Student: The target is a MoaD/ThiS family protein from a Clostridia bacterium.

Target sequence: MACFYYSLKTYSAEGSFNIEGKLVLPVQDITLEDFLKEISKKLGEDLNLVSADHGDHLILVNKMRVDWEREKKMLLFDGDQLVWIAPPFGG

Starting nanobody, numbered sequentially along the chain: QVQLQESGGGLVQAGGSLRLSCAASGNISIIRGVGWYRQAPGKEREFVAGISSRRTVYADSVKGRFTISRDNAKNTVYLQMNSLKPEDTAVYYCAANLRGQPLPYWGQGTQVTVSS

Here is the predicted structure of the unmutated complex.
């Protein structure tokens, strides 16, 4: 069993929104894209599709920025933390 | 503590091959997996390949050309790079994910240069 952490953040003119949580899965490792699929199942939204469609989301794994299209196959392990941030205002 | 030593980088012509090594020493029992990353000048780092006890994974840009493997007797992870292209030119880093530590331990990097 491994425990993976996530934080989903949005910043808008009306304020900020933050969902934090964890998934305990019967695996020792998971790809970033599969982890997002598991989060999407829990939340009822397809975060992989949203990330693929926009490409502008800031994604951090253990405080390190990752590029979704280039790094979605990277492995996450027990205790790893994902931070997913919607793009800033404007544009 | 864990130490990682990359080796095997160098200059190679397009279409050629290189094999990179990432030798681990020290408290290796806490290593959960090893990944290879690369960074070209002026570009962001990108994931290349990863290996755990369960699986191997590859970035789409290298799948079919690169193979990651391990030799548990030598505590070494290899990256076999075939059909090299000039766009594969980068500093290649191995990184170990360690139990109980949020940040990976990074090797020093090895330069791979692919010329036409």
């Amino acid at each position: 069993m491994a425990c993976f952490y996530y934080s989903l953040k949005t910043y808008s003119a009306e304020g900020s929104f933050n969902i934090e949580g964890k998934l305990v899965l019967p695996v020792q490792d998971i790809t970033l894209e599969d982890f997002l699929k598991e989060i999407s199942k829990k939340l009822g939204e397809d975060l992989n599709l949203v990330s693929a469609d926009h490409g502008d989301h800031l994604i951090l794994v253990n405080k390190m920025r990752v590029d979704w299209e280039r790094e979605k196959k990277m492995l996450l392990f027990d205790g790893d933390q994902l931070v997913w941030i919607a793009p800033p205002f404007g544009g | 503590q864990v130490q990682l030593q990359e080796s095997g980088g160098g200059l190679v012509q397009a279409g050629g091959s290189l094999r990179l090594s990432c030798a681990a020493s020290g408290n290796i029992s806490i290593i959960r997996g090893v990944g290879w990353y690369r960074q070209a000048p002026g570009k962001e780092r990108e994931f290349v390949a990863g290996i755990s006890s369960r699986r191997t994974v590859y970035a789409d840009s290298v799948k079919g050309r690169f193979t990651i493997s391990r030799d548990n007797a030598k505590n070494t992870v290899y990256l076999q790079m075939n059909s090299l292209k000039p766009e594969d030119t980068a500093v290649y880093y191995c990184a170990a994910n360690l139990r109980g530590q949020p940040l990976p331990y990074w090797g020093q990097g090895t330069q791979v240069t692919v010329s036409s």

All structures and binding effects here are computed rather than measured, so they may be mistaken. What does the first step, V57I in the binder's CDR2, do?

Tutor: It is predicted to be tolerated, with no clear change. Binder Val57 rests against target Leu75, and isoleucine also reaches target Thr31 and Lys73. Elsewhere, binder Phe47 gains a backbone hydrogen bond with target Arg70, while binder Glu44 nears the similarly charged target Asp67. These effects may cancel, and the parent sequence keeps valine.

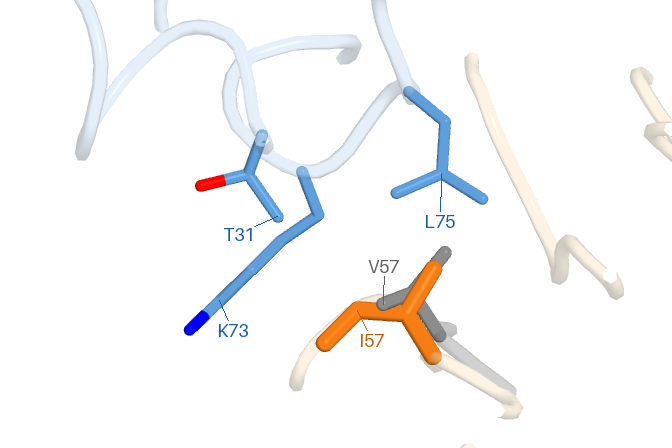
V57I with target Thr31, Lys73 and Leu75, showing the old side chain in gray, the new one in orange and target residues in blue. These views use one predicted model apiece and draw its polar contacts as dashes; the discussion ignores those that don't recur across predictions.

Student: What about R55Y, in the same loop?

Tutor: Computed binding goes down. Binder Arg55 forms a salt bridge with target Asp29, hydrogen-bonds to its backbone and lies against target Leu75. The tyrosine variant has no reliable placement, perhaps because a rigid ring fits this polar spot poorly.

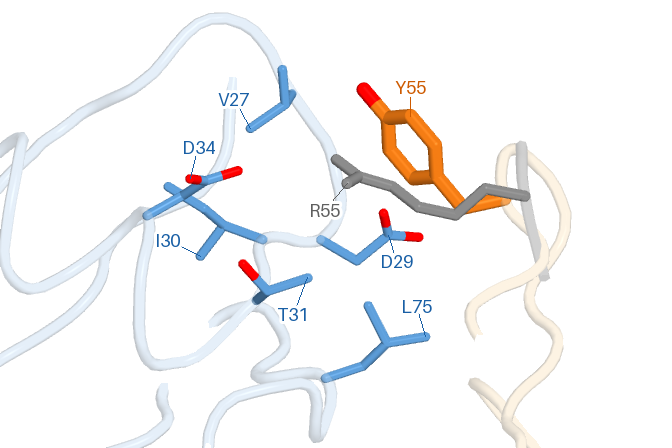
R55Y near target Asp29, Thr31 and Leu75.

Student: And G33R, in CDR1?

Tutor: The calculation strongly disfavors it. Binder Gly33 only grazes target Phe77, and with arginine no convincing complex emerges. There may be too little room for a long side chain.

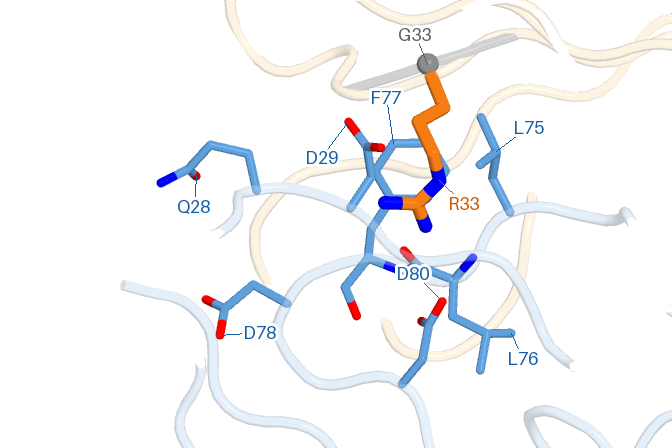
G33R laid onto the parent's pose, near target Asp29, Phe77 and Asp78.

Student: How do R54H and V57L fare together in CDR2?

Tutor: They are predicted to be very damaging. In the parent sequence, binder Arg54 skims target Val27, Gln28 and Asp29, while Val57 meets target Leu75. The variant cannot be placed with confidence, and neither replacement can be blamed alone.

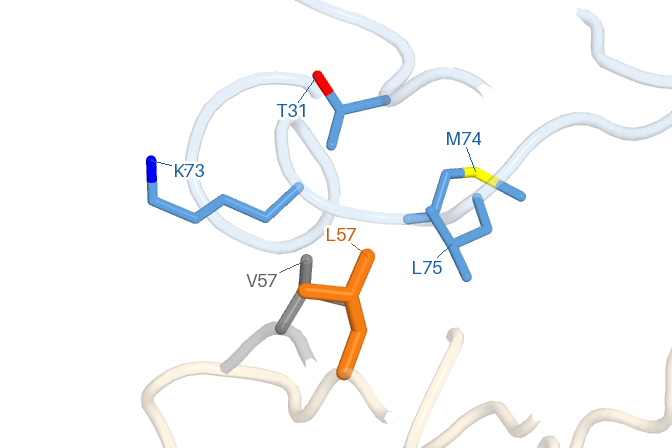
V57L with target Thr31, Lys73, Met74 and Leu75.

Student: What happens with R55G?

Tutor: Computed binding goes down sharply. Glycine removes the side chain that meets target Asp29 and Leu75, and it may also loosen the loop. No dependable bound arrangement remains.

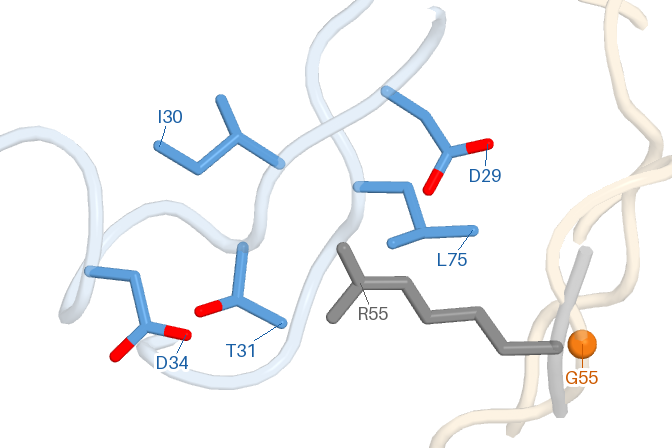
R55G laid onto the parent's pose, near target Asp29 and Leu75.

Student: And V57W?

Tutor: This is heavily disfavored by the calculation. Tryptophan is much larger than the valine that sits against target Leu75. Crowding is a plausible cause, though the variant's position is too uncertain to show it.

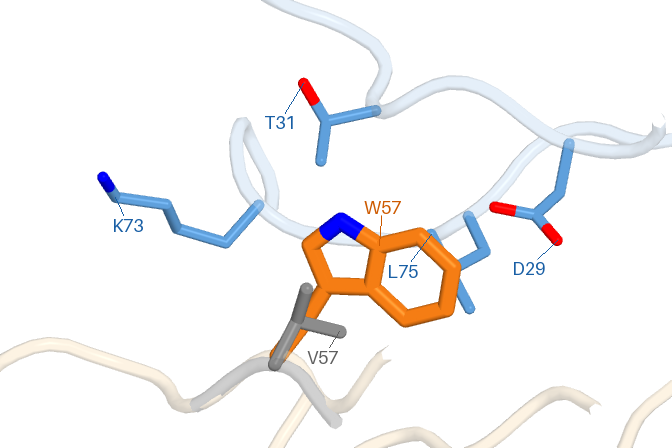
V57W laid onto the parent's pose, near target Thr31, Lys73 and Leu75.

Student: What does R55Q do?

Tutor: Computed binding goes up, and Gln55 enters the parent sequence. It gives up the salt bridge but still hydrogen-bonds to target Asp29 and touches target Leu75. Binder Arg54 also settles against that aspartate. Position 55 apparently needs no positive charge if a flexible, polar side chain can reach both partners.

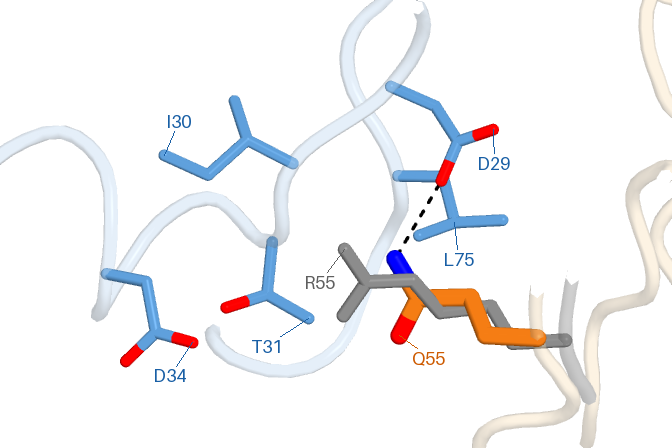
R55Q with target Asp29, Thr31 and Leu75.

Student: How about G33S in CDR1 with Y58H in CDR2?

Tutor: The pair is predicted to be highly damaging. Binder Gly33 and Tyr58 only brush target Phe77 and Lys73, respectively, and the variant has no trustworthy pose. Such faint contacts neither explain the loss nor say which replacement causes it.

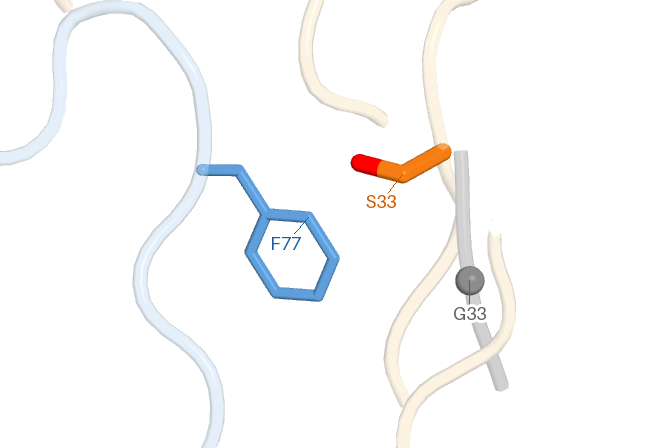
G33S beside target Phe77.

Student: And S52R with Q55H, both in CDR2?

Tutor: Computed binding goes far down. Binder Ser52 and Gln55 both hydrogen-bond to target Asp29, while resting against target Phe77 and Leu75, respectively. Changing both leaves no credible complex, possibly because the larger groups disrupt this compact arrangement.

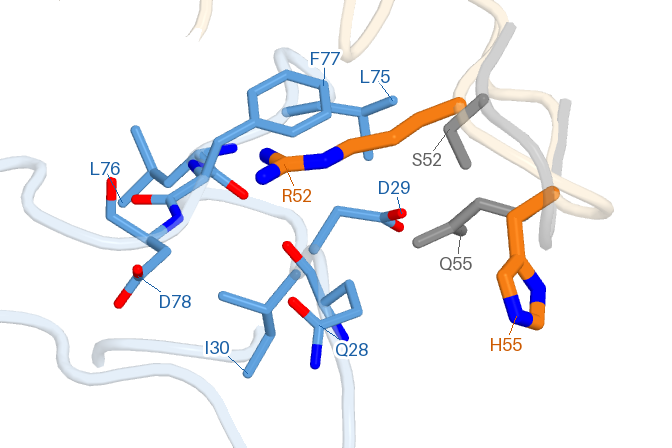
S52R and Q55H laid onto the parent's pose, near target Asp29, Leu75 and Phe77.

Student: What comes of R32W, in CDR1?

Tutor: It is disfavored by the calculation. Binder Arg32 lies along target Phe77 and hydrogen-bonds to the backbone of target Asp78. Tryptophan touches both residues but loses that bond, suggesting that extra packing cannot substitute for it.

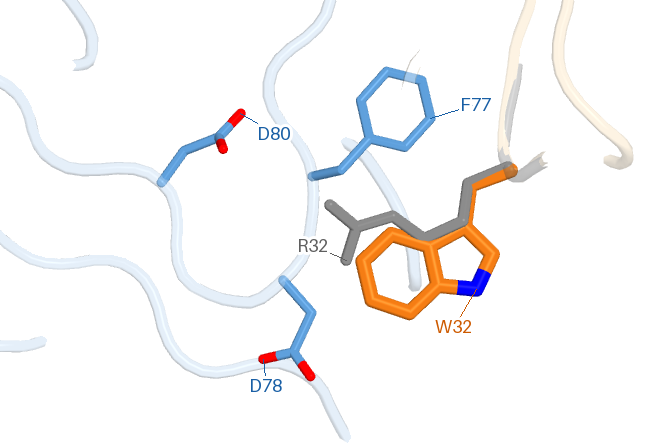
R32W with target Phe77, Asp78 and Asp80.

Student: And I51S, in CDR2?

Tutor: That replacement is predicted to be damaging. Either residue makes only glancing contact with target Leu75, but binder Arg45 loses a backbone hydrogen bond to target Arg70. Isoleucine may support the nanobody's own packing, which would make the effect indirect.

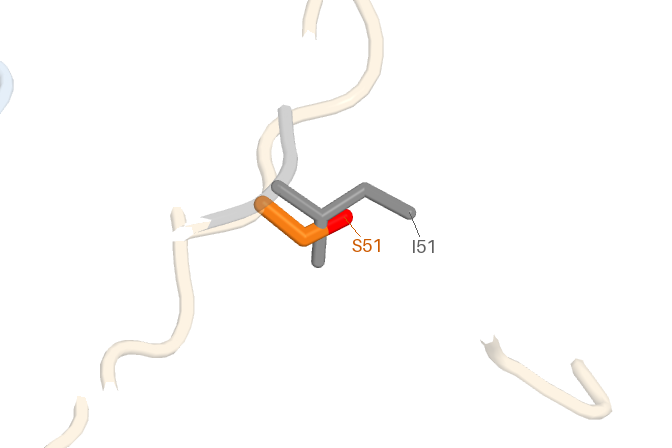
I51S, with no target residue close enough to be drawn.

Student: What about S52V?

Tutor: Computed binding goes down steeply. Valine lacks the hydroxyl through which binder Ser52 can bond to target Asp29, and its branch may crowd target Phe77. Both reasons are inferences, since the variant finds no reliable position.

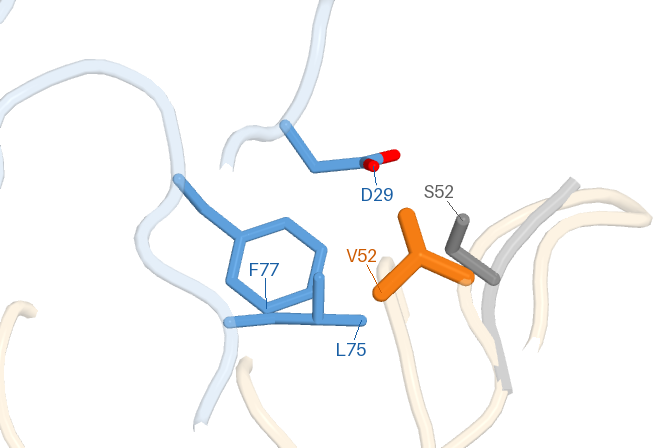
S52V laid onto the parent's pose, near target Asp29, Leu75 and Phe77.

Student: How does the step combining R32Q and Q55Y turn out?

Tutor: The calculation strongly disfavors it. It alters two of the binder's hydrogen-bonding residues, Arg32 at target Asp78 and Gln55 at target Asp29, and the resulting pose is uncertain. Tyrosine at 55 is also disfavored alone in an earlier step, but the share of each replacement here is unknown.

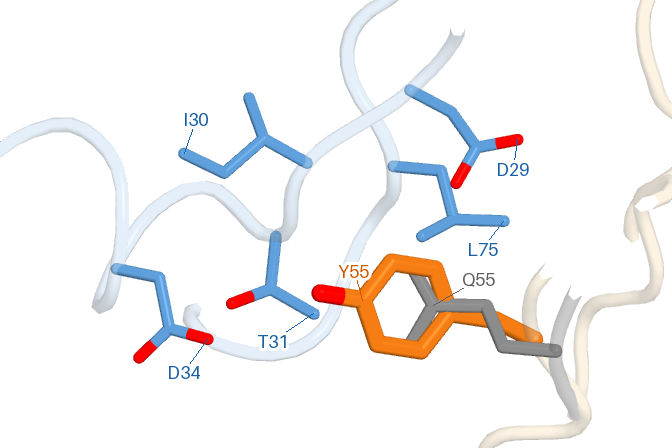
Q55Y near target Asp29, Thr31 and Leu75.

Student: And R54S, in CDR2?

Tutor: It is predicted to be advantageous and joins the parent sequence. By this stage, binder Arg54 touches target Val27 and engages target Asp29 through packing, a salt bridge and a bond to its backbone. Serine simply hydrogen-bonds to Asp29, and binder Ser53 gains a hydrogen bond to target Gln28. A smaller residue may let the loop seat better. That seems to outweigh binder Glu44 approaching target Asp67 and binder Arg45 losing its backbone bond to target Arg70.

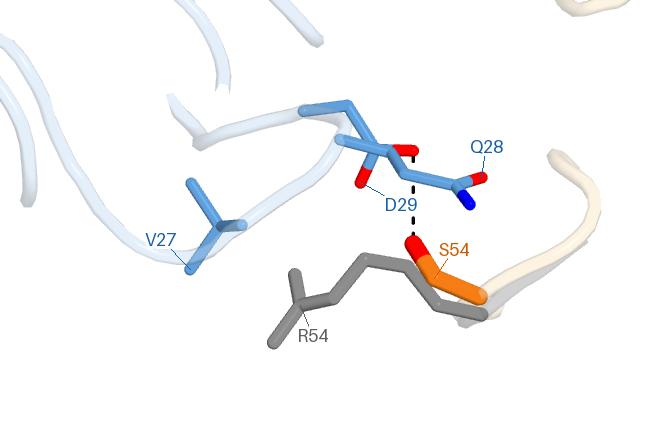
R54S with target Val27, Gln28 and Asp29.

Student: What does V57F do?

Tutor: Computed binding goes down a long way. With phenylalanine replacing the valine against target Leu75, no well-defined complex appears. Like the tryptophan result, this suggests too little space for an aromatic ring.

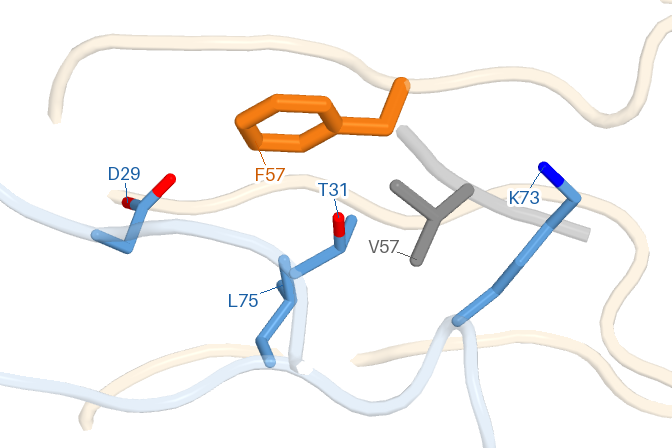
V57F near target Thr31, Lys73 and Leu75.

Student: How about P102K, in CDR3?

Tutor: Computed binding is essentially unchanged, so proline stays. Both residues touch target Asn62 and hydrogen-bond to it through their backbone, which may be why the side chain matters little.

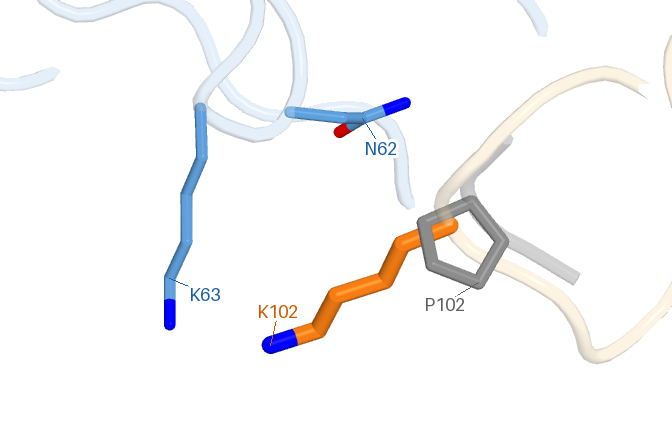
P102K with target Asn62 and Lys63.

Student: And R32Y?

Tutor: It is predicted to be severely damaging. Tyrosine keeps the contact with target Phe77 but loses the hydrogen bond to the backbone of target Asp78. Both aromatic replacements lose that bond, which points to its value. Tyrosine also lacks tryptophan's contact with Asp78, possibly adding to the cost.

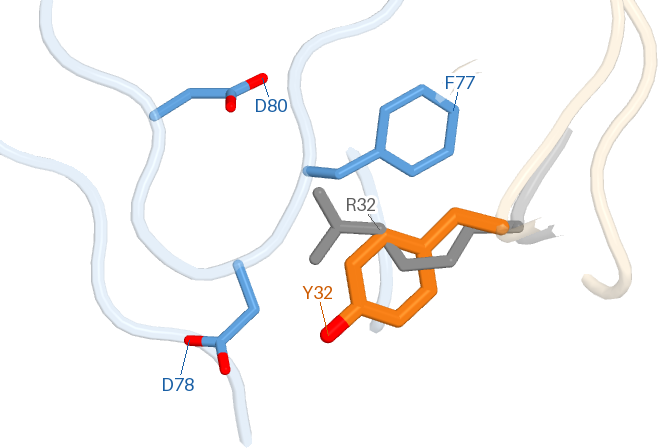
R32Y with target Phe77, Asp78 and Asp80.

Student: What happens with L98G and P104I together in CDR3?

Tutor: The calculation favors them, and both pass into the parent sequence. Binder position 98 has no persistent target contact before or after. Binder Pro104 grazes target Met64, whereas isoleucine has no steady partner. Elsewhere, binder Glu44 loses a salt bridge with target Arg70, and binder Pro102 loses its hydrogen bond and packing with target Asn62. The contacts do not explain the gain, and neither replacement can take the credit alone.

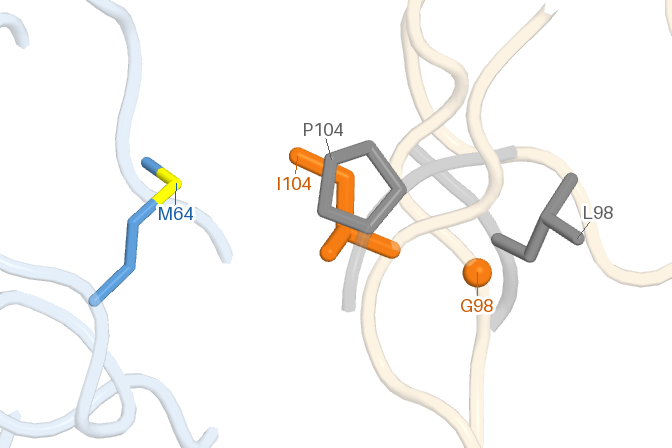
P104I and L98G with target Met64.

Student: And V57A?

Tutor: Computed binding goes down greatly, so valine stays. Alanine still touches target Leu75, but presumably fills the space less well. Taken with the other replacements at binder position 57, this suggests a narrow size range that includes valine and isoleucine.

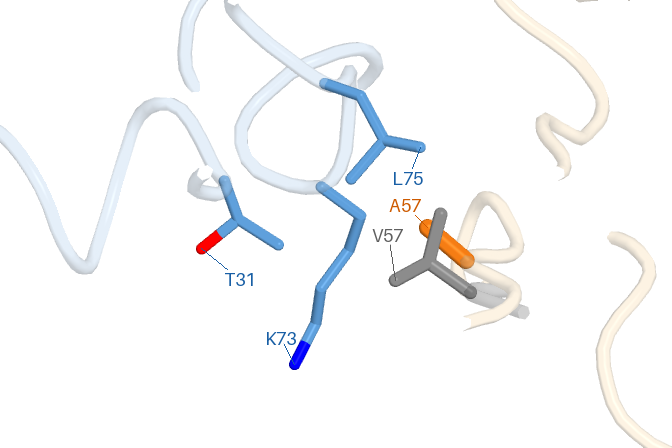
V57A with target Thr31, Lys73 and Leu75.

Student: Which design comes out best overall?

Tutor: The one carrying R54S, R55Q, L98G and P104I. Its computed binding is far above that of the starting nanobody, and its interface is predicted with moderate confidence.

Final sequence: QVQLQESGGGLVQAGGSLRLSCAASGNISIIRGVGWYRQAPGKEREFVAGISSSQTVYADSVKGRFTISRDNAKNTVYLQMNSLKPEDTAVYYCAANGRGQPLIYWGQGTQVTVSS

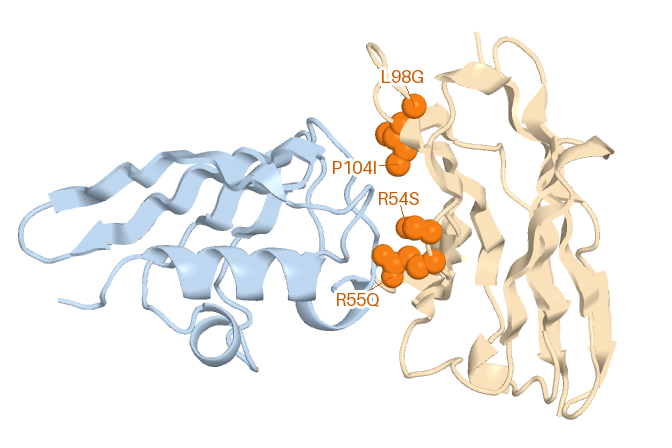
The whole final complex, with the target in pale blue, the binder in pale orange and the side chains that differ from the start as orange spheres.

Student: What does this target want from a binder?

Tutor: The predictions favor neutral hydrogen-bonding groups around target Asp29: small serines at binder positions 52 and 54 and glutamine at 55, with binder Ser53 reaching target Gln28. Target Leu75 is best met by valine or isoleucine at binder position 57. Target Phe77 is covered by binder Arg32, Ser52 and Asn97. Arginine seems to suit position 32 because it also bonds to the backbone of target Asp78 and, in the final model, forms a salt bridge with target Asp80.

The framework supplies another patch, though no step tests it directly. Binder Arg45 pairs with target Glu71, and binder Phe47 lies against target Glu71, Lys73 and Met74. In CDR3, lysine is tolerated at 102, and Gly98 and Ile104 are favored as a pair.

The predictions argue against aromatic rings at binder positions 32, 55 and 57, and against shrinking 55 to glycine or 57 to alanine. They also disfavor valine at 52, arginine at 33 and serine at 51, so even residues that scarcely meet the target need care.